# An antibody Fv against a DUF1905 protein

A tryptophan sits on a loop of our target, just past a tyrosine and a glycine, offering a broad ring to an approaching antibody. The target is a DUF1905 domain-containing protein from unclassified Armatimonadota.

Target sequence: MEIPFEAVAFEWRGPAPFLFARLPEEAAAQVRAVARELSYGWGCITCTVTVGDTTVKTSLMPKDGGYLVPLKVDLQRAENLTVDSVVVGTVRLGSG

Starting Fv: VH: EVQLVESGGGLVQPGGSLRLSCAASGFIFIVSEMHWVRQAPGKGLEWVASIFALLDSTSYADSVKGRFTISADTSKNTAYLQMNSLRAEDTAVYYCARLTVFDEYSDDLLRIYWGQGTLVTVSS VL: DIQMTQSPSSLSASVGDRVTITCRASQSIRDYLAWYQQKPGKAPKLLIYSASTLDSGVPSRFSGSRSGTDFTLTISSLQPEDFATYYCQQNYSPPWTFGQGTKVEIK

Predicted starting complex, target first:
């Protein structure tokens, strides 16, 4: 299942700051439709994320009724993502 | 490199209290599933409690509910297990474990990391 | 709660034997299963995670597989250092649950 999205990268502030993108509601609704089948733990969902030419494995993290996409350092560097970057990507759900 | 270091074990009398610590490094703590697992002498492994700090979520084994509290200090990358009303059957090696739901640098999801354990002995 | 039924409880085998240990989950856990080796006095050592992914530094004689809710750990050619107790563990949802263990003894 592939879900396109566009979102703005933001920094999670804390002792180890890190970049996230929040799925827009249209993408989040598609994830919620399959979340019962695909979720593990407290509702995380394993996925791959493709931005530009770079694909990485990660987990969608449920927060405040939506989903956060943590942006790996390798993805950030390969696609030049920083705070406030517009992230245009695709989430692929399931183990494969 | 992921490291988990447990501390705070020791000898305590029944009815007493003890607080275990799990100092973590090498990963983003707030987006990690942190767990306590124990093993009584000569017995199998028993999950005790878990916390996911980003989600403000905790869960406990029935055998410890109401007596143990898991918590986290994300500013110190440390998980805690507060153990109250201790009983002889709580005697065990307590392990801290991390389930990888996200890794900043690798694709190695679902790998589990374990500390070396800390012994808790509850005896008169 | 998800029950993990591990079999056998113990086995004896000779060096060079093929050893198979199984776990059955009481419901679907997809691929969220790990295998551990534990020797006396030591912490559990991760062998396999995600049902079939071999952990770094683990010998290739170890492998894991899944068929539905049935999971198998295989040691293709048992070595003297492989005598230990083996545990399966689901990490699909809390509470984490473990199989009761399989003690592997060398004849």
């Amino acid at each position: 299942m592939e879900i396109p999205f566009e979102a703005v990268a933001f920094e999670w502030r804390g002792p180890a700051p890190f970049l996230f993108a929040r799925l827009p509601e249209e993408a989040a609704a598609q994830v919620r439709a399959v979340a019962r089948e695909l979720s593990y733990g407290w509702g995380c969902i394993t996925c791959t994320v493709t931005v530009g030419d770079t694909t990485v494995k990660t987990s969608l993290m449920p927060k405040d009724g939506g989903y956060l996409v943590p942006l790996k350092v390798d993805l950030q560097r390969a696609e030049n993502l920083t705070v406030d970057s517009v992230v245009v990507g695709t989430v692929r759900l399931g183990s494969g | 490199e992921v490291q988990l270091v447990e501390s705070g074990g020791g000898l305590v009398q029944p009815g007493g209290s003890l607080r275990l610590s799990c100092a973590a490094s090498g990963f983003i703590f707030i987006v990690s599933e942190m767990h306590w697992v124990r093993q009584a002498p000569g017995k199998g492994l028993e999950w005790v409690a878990s916390i996911f700090a980003l989600l403000d979520s905790t869960s406990y084994a029935d055998s410890v509910k109401g007596r143990f509290t898991i918590s986290a200090d994300t500013s110190k990358n440390t998980a805690y297990l507060q153990m109250n009303s201790l009983r002889a059957e709580d005697t065990a090696v307590y392990y801290c474990a991390r389930l990888t739901v996200f890794d900043e640098y690798s694709d190695d999801l679902l790998r589990i990391y374990w500390g070396q354990g800390t012994l808790v002995t509850v005896s008169s | 709660d998800i029950q993990m039924t591990q079999s056998p409880s113990s086995l004896s085998a000779s060096v060079g034997d093929r050893v198979t240990i199984t776990c059955r989950a009481s419901q679907s856990i997809r691929d969220y299963l790990a295998w551990y080796q534990q020797k006396p006095g030591k912490a559990p050592k991760l062998l396999i995670y995600s049902a079939s992914t071999l952990d770094s530094g683990v010998p290739s004689r170890f492998s894991g597989s899944r068929s539905g809710t049935d999971f198998t750990l295989t040691i293709s050619s048992l070595q003297p250092e492989d005598f230990a107790t083996y545990y399966c563990q689901q990490n699909y949802s809390p509470p984490w649950t473990f199989g009761q263990g399989t003690k592997v003894e060398i004849k």

Every structure and binding change we discuss comes from a computational prediction, with nothing measured.

That tryptophan is Trp42, and its neighbours are Tyr40 and Gly41. The site also includes a hydrophobic patch around Phe18 and Met61, and a stretch with Lys57, Thr58 and Lys72. Antibody residues carry VH or VL, numbered sequentially along each chain; unprefixed residues are the target's. Each round starts from the baseline, our best design so far.

## VL S93A

We begin in CDR-L3, where VL Ser93 only grazes Gly41. The mutation is predicted to be harmless, though no gain. Alanine grazes the same glycine, so the hydroxyl probably contributes little, and the baseline stays.

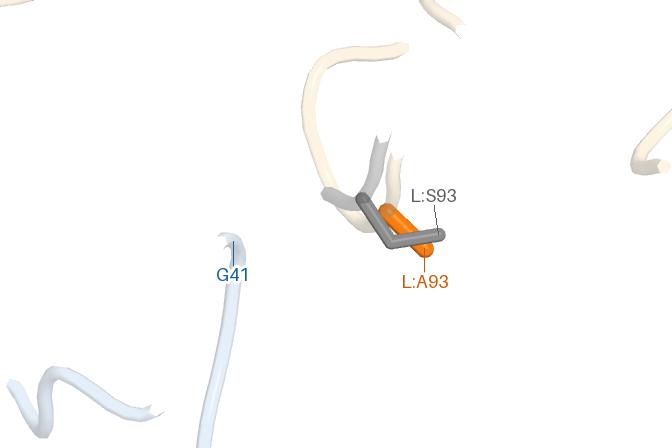
VL S93A beside Gly41, with the old side chain gray, the new one orange and the target blue. Here and below, any dashes link polar atoms that lie close in one sampled model; the text goes by what most predictions agree on, which may be fewer bonds.

## VH I28A + VH L55W + VL Y92F

VH Ile28 rests on Phe18, VH Leu55 rests on Pro62, and VL Tyr92 shares a backbone hydrogen bond with Gly41. Changing them together is predicted to weaken binding greatly. No reliable pose emerges, so we cannot read the new contacts or assign blame.

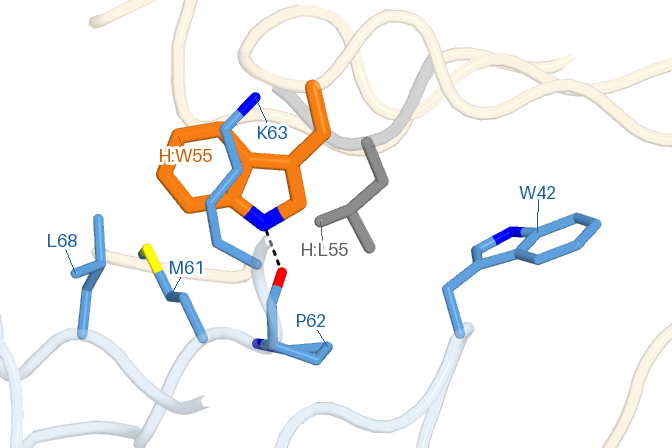
VH L55W with Trp42, Met61, Pro62, Lys63 and Leu68.

## VL Y32F

In CDR-L1, VL Tyr32 lies against Tyr40. Removing its hydroxyl is expected to enhance affinity. Phenylalanine keeps the contact, and the backbone of VH Asp103 gains a hydrogen bond to Lys72. Perhaps a less polar ring settles better here. This becomes our baseline.

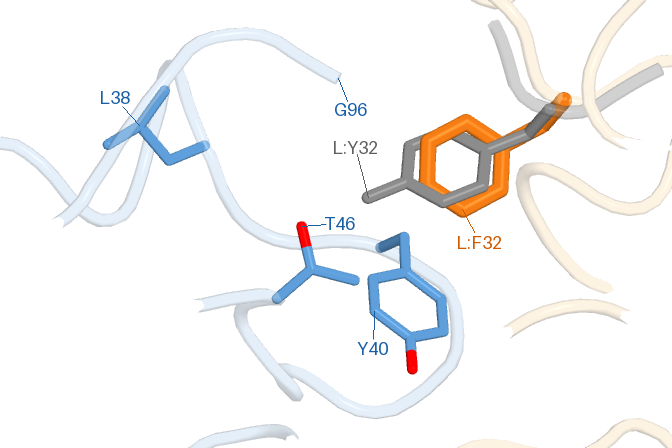
VL Y32F near Leu38, Tyr40 and Thr46.

## VH F102H + VH L110H

Now to CDR-H3, where VH Phe102 touches Phe18, Met61, Pro70 and Lys72, and VH Leu110 touches Tyr40. The pair is predicted to strengthen binding, and we carry both forward.

VH His102 loses Phe18 but hydrogen-bonds to Thr58, while VH His110 keeps Tyr40 and hydrogen-bonds to Thr46. Histidine plausibly suits both places by combining a flat ring with nitrogens that can pair with threonine hydroxyls. We cannot divide the credit.

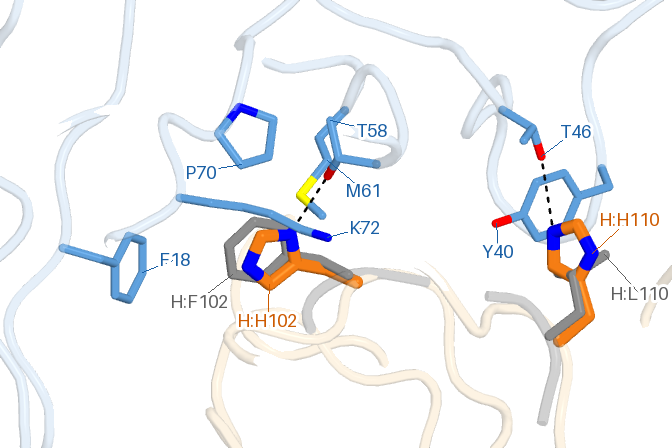
VH F102H + VH L110H among Tyr40, Thr46, Thr58, Met61 and Lys72.

## VH S57R

VH Ser57, in CDR-H2, touches Trp42. Arginine is predicted to be tolerated, with affinity about level. It meets the same ring, apparently to no extra benefit, so we keep the baseline.

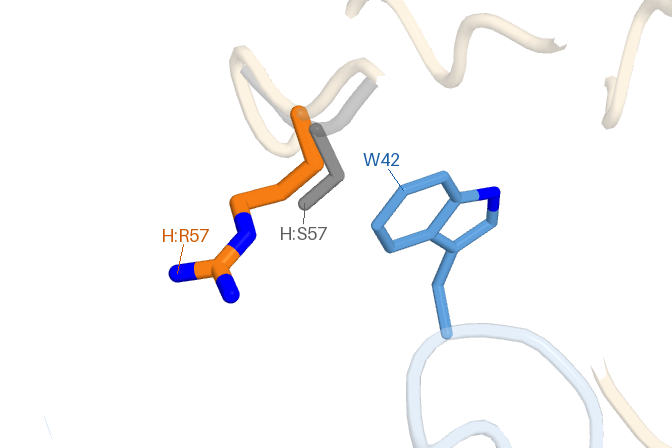
VH S57R beside Trp42.

## VH V31F + VH L55M + VL R30M

VH Val31 contacts Phe18 and Met61, VH Leu55 contacts Pro62, and VL Arg30 lies against Leu38, hydrogen-bonding to its backbone. This variant is predicted to bind worse.

VH Phe31 adds Phe20 and VH Met55 adds Trp42, but VL Met30 cannot keep the hydrogen bond, and VH Asp56 loses its salt bridge to Lys63. The polar losses may outweigh the added packing.

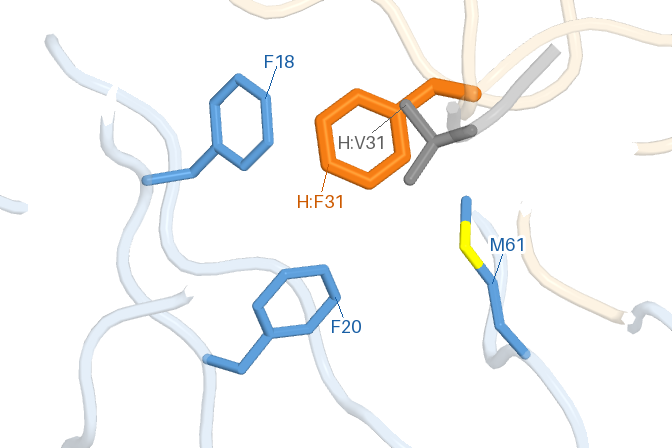
VH V31F with Phe18, Phe20 and Met61.

## VH V31I + VH S50D + VH L109D

VH Val31 sits on the hydrophobic patch, VH Ser50 brushes Trp42, and VH Leu109 lies across Lys57 and Thr58. We see a steep fall in predicted affinity.

VH Ile31 reaches Phe20 and VH Asp50 hydrogen-bonds to Trp42. However, VH Asp109 hardly reaches Lys57, and VH Asp107 loses its bond to that lysine's backbone. Lost leucine packing or the cost of burying a charge could be responsible.

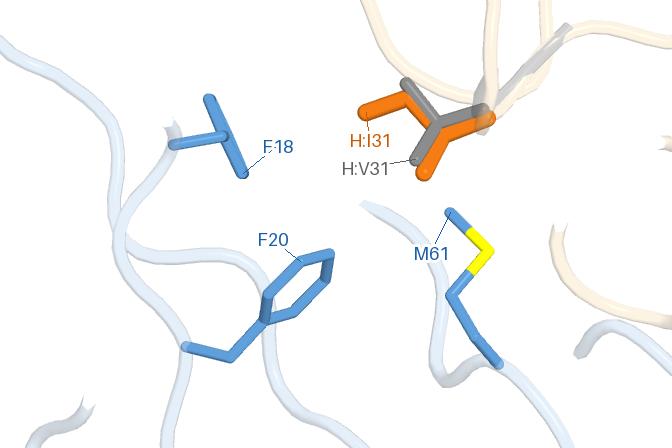
VH V31I with Phe18, Phe20 and Met61.

## VH V31D + VH L109V

We return to VH Val31, on Phe18 and Met61, and VH Leu109, on Lys57 and Thr58. These mutations are expected to reduce affinity. Both replacements keep their partners, though VH His110 loses Tyr40. A carboxylate may suit the hydrophobic patch poorly, or valine may give the loop less support.

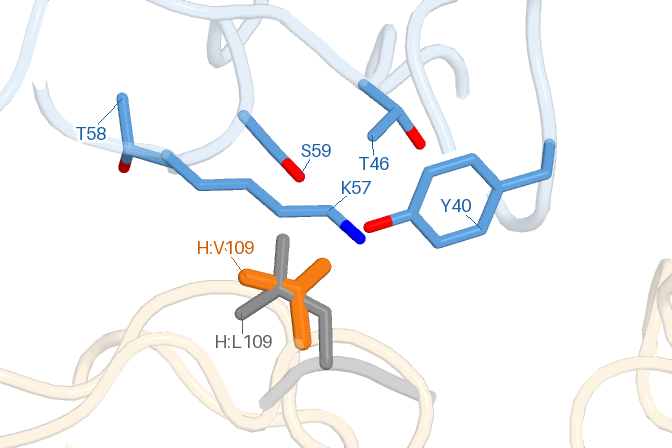
VH L109V near Tyr40, Lys57 and Thr58.

## VH L99T

VH Leu99, at the base of CDR-H3, only skims Tyr40 in the baseline. Threonine is predicted to be harmful. It makes no lasting target contact, and VH Ser57 loses Trp42. These small changes hardly explain the result; leucine may help shape the loop.

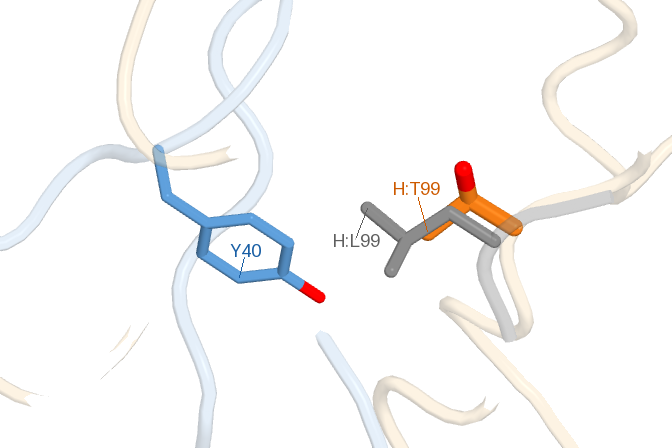
VH L99T near Tyr40.

## VH E33L

VH Glu33, in CDR-H1, lies against Trp42. Predicted binding is essentially unchanged with leucine. It touches both Gly41 and Trp42, while the VH Asp56 salt bridge disappears. The glutamate's charge seems dispensable, but the baseline stays.

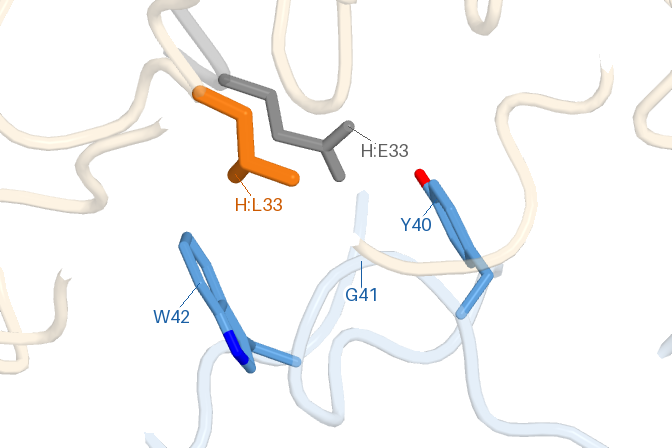
VH E33L with Tyr40, Gly41 and Trp42.

## VH S106W

VH Ser106 hydrogen-bonds to Lys72 through its backbone. Tryptophan here is predicted to be damaging. It finds no steady partner, the bond disappears, and VH Asp107 lets go of Lys57. A backbone contact can still depend on the side chain, and this bulky one probably shifts the loop.

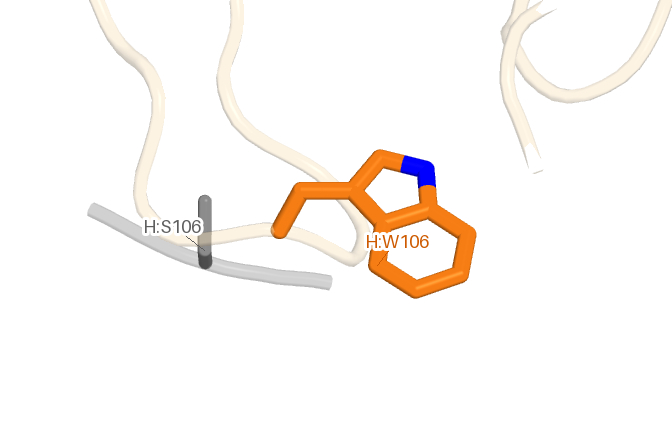
VH S106W, with the old binder laid onto the new pose and no target residue close enough to draw.

## VH I28L + VH E33S + VH L109F

VH Ile28 touches Phe18, VH Glu33 touches Trp42, and VH Leu109 touches Lys57 and Thr58. The combination is predicted to bind far worse.

Each replacement keeps its partners, with VH Ser33 now hydrogen-bonding to Trp42. Yet VH Glu104 loses Val73, VH Ser106 its bond to Lys72, and VH Asp107 its bond to the Lys57 backbone, suggesting that CDR-H3 is displaced.

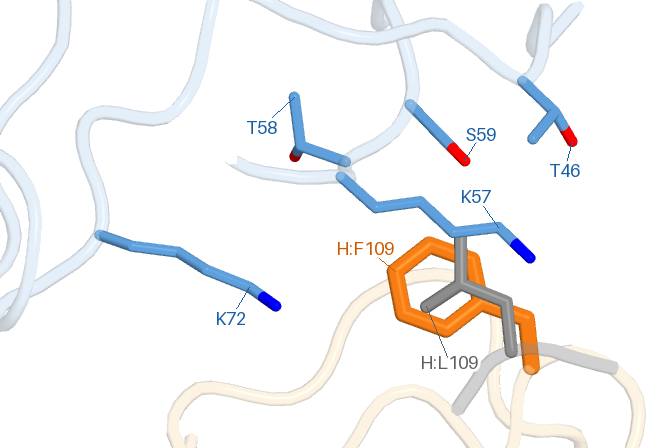
VH L109F with Thr46, Lys57, Thr58 and Lys72.

## VH L109F + VL F32W

Here we enlarge both VH Leu109, on Lys57 and Thr58, and VL Phe32, on Tyr40. Affinity is expected to drop sharply.

VH Phe109 additionally reaches Thr46, while VL Trp32 scarcely meets Tyr40. Notice that the same CDR-H3 contacts vanish as in the previous round. That casts suspicion on the shared VH L109F, although it is not tested alone.

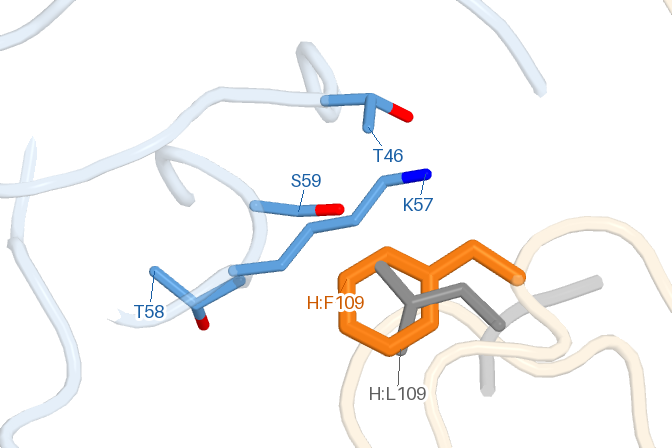
VH L109F with Thr46, Lys57, Thr58 and Ser59.

## VH H110P

VH His110 rests on Tyr40 and hydrogen-bonds to Thr46. Proline is predicted to weaken binding severely. It loses Thr46 and only skims Tyr40, and VH Asp107 again loses its bond to the Lys57 backbone. Proline probably both removes a useful side chain and bends the loop unfavourably.

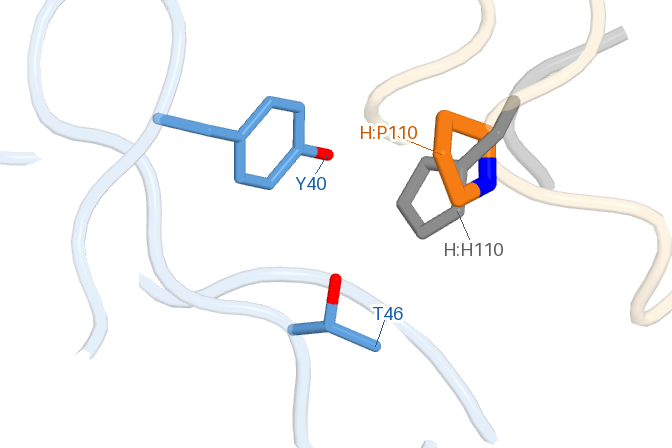
VH H110P near Tyr40 and Thr46.

## VH V31R + VH L109A

Again we replace VH Val31, against Phe18 and Met61, and VH Leu109, against Lys57 and Thr58. The pair is predicted to be highly damaging.

VH Arg31 keeps only Phe18, and VH Ala109 has no steady contact. Hydrogen bonds from VH Val101 to Ser59 and VH His102 to Thr58 also go. Losing hydrophobic support at either position could loosen this region.

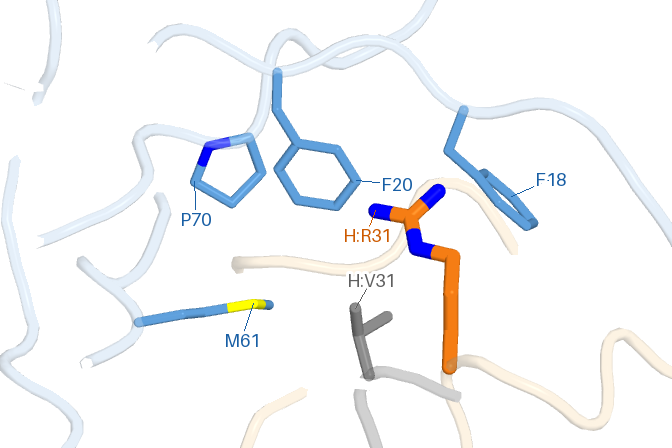
VH V31R with Phe18, Phe20, Met61 and Pro70.

## VH L55Q

VH Leu55 leans on Pro62. Glutamine is predicted to be harmless, leaving the baseline in place. It keeps that contact and hydrogen-bonds to the backbones of Trp42 and Pro62, while the VH Asp56 salt bridge is lost. The gains and losses may cancel.

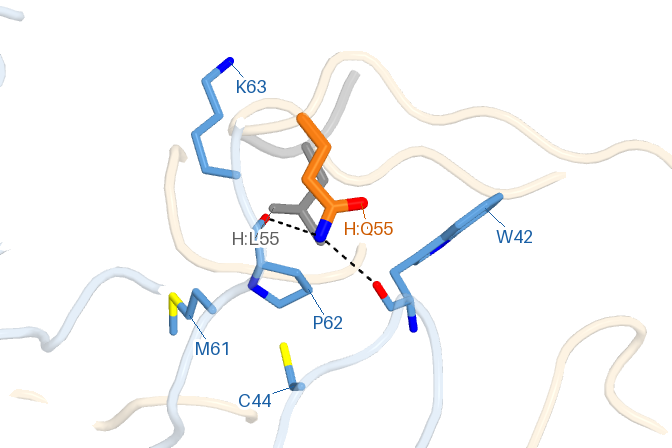
VH L55Q with Trp42, Pro62 and Lys63.

## VH V31I + VH D56G + VH E104D

VH Val31 touches Phe18 and Met61, and VH Asp56 pairs with Lys63. VH Glu104 lies against Lys72 and Val73, hydrogen-bonding to the valine's backbone. Together, the mutations are expected to reduce affinity.

VH Ile31 adds Phe20, VH Gly56 loses the salt bridge, and VH Asp104 keeps only its packing with Val73. Since neutral variants also lose that bridge, the shorter reach of aspartate is a reasonable suspect, though unproven.

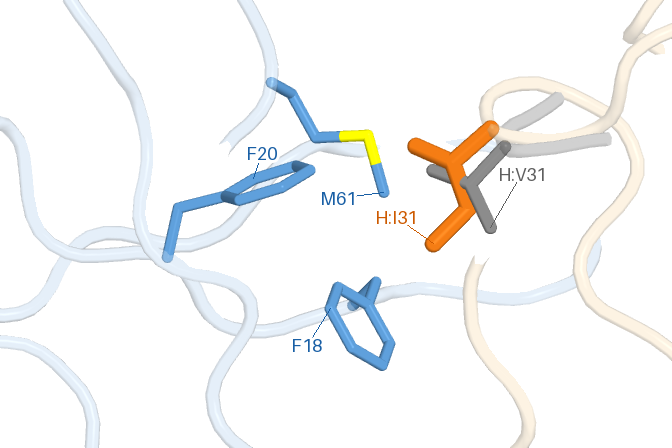
VH V31I against Phe18, Phe20 and Met61.

## VH E33L + VH S57R + VL Y92L

VH Glu33 and VH Ser57 both touch Trp42, while VL Tyr92 touches Tyr40 and shares a backbone hydrogen bond with Gly41. This set is predicted to be advantageous and becomes the baseline.

VH Leu33 covers Gly41 and Trp42, VH Arg57 stays on Trp42, and VL Leu92 preserves the tyrosine's contacts. Elsewhere, VH Leu54 gains Phe20 and VL Arg30 bonds to the Ser39 backbone. Each VH mutation is neutral alone, so the gain may come from VL Y92L or from the combination fitting this loop better.

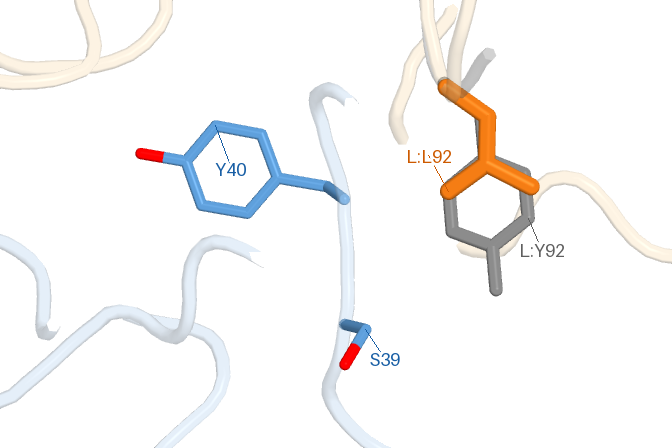
VL Y92L beside Ser39 and Tyr40.

## What this target wants

Our best design carries VH E33L + VH S57R + VH F102H + VH L110H + VL Y32F + VL Y92L. It is predicted to bind far better than the starting Fv, with a confidently modelled interface.

Final Fv: VH: EVQLVESGGGLVQPGGSLRLSCAASGFIFIVSLMHWVRQAPGKGLEWVASIFALLDRTSYADSVKGRFTISADTSKNTAYLQMNSLRAEDTAVYYCARLTVHDEYSDDLHRIYWGQGTLVTVSS VL: DIQMTQSPSSLSASVGDRVTITCRASQSIRDFLAWYQQKPGKAPKLLIYSASTLDSGVPSRFSGSRSGTDFTLTISSLQPEDFATYYCQQNLSPPWTFGQGTKVEIK

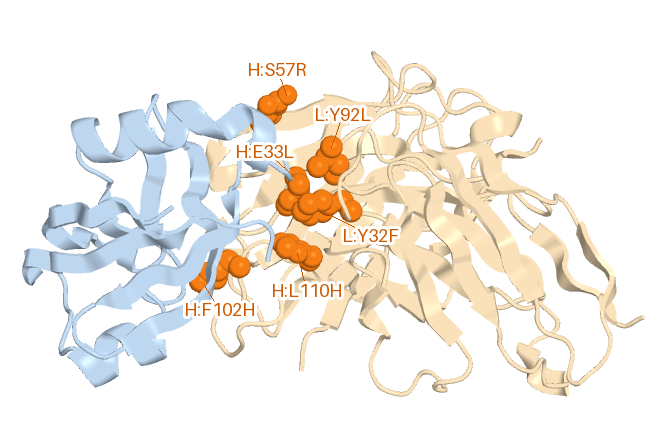
The whole final complex, with the target pale blue, the binder pale orange and side chains that differ from the start as orange spheres.

Around Tyr40, Gly41 and Trp42, the predictions favor largely nonpolar packing from VL Phe32, VL Leu92, VH Leu99, VH Leu33 and VH Phe52, with VH Arg57 alongside. On the Phe18 and Met61 patch, they favor keeping hydrophobic VH Ile28, VH Val31 and VH Leu54.

In CDR-H3, they favor the histidine pair, VH His102 and VH His110, bonded to Thr58 and Thr46. They also favor keeping VH Glu104, a small VH Ser106, VH Asp107 and VH Leu109, which hold the loop against Lys57, Lys72 and Val73.

They disfavor tryptophan at VH 106, proline at VH 110 and threonine at VH 99. Every variant replacing VH Val31 or VH Leu109 is also predicted to bind worse, though always with other mutations present. Above all, the predictions warn against adding contacts at the expense of the hydrogen bonds anchoring CDR-H3.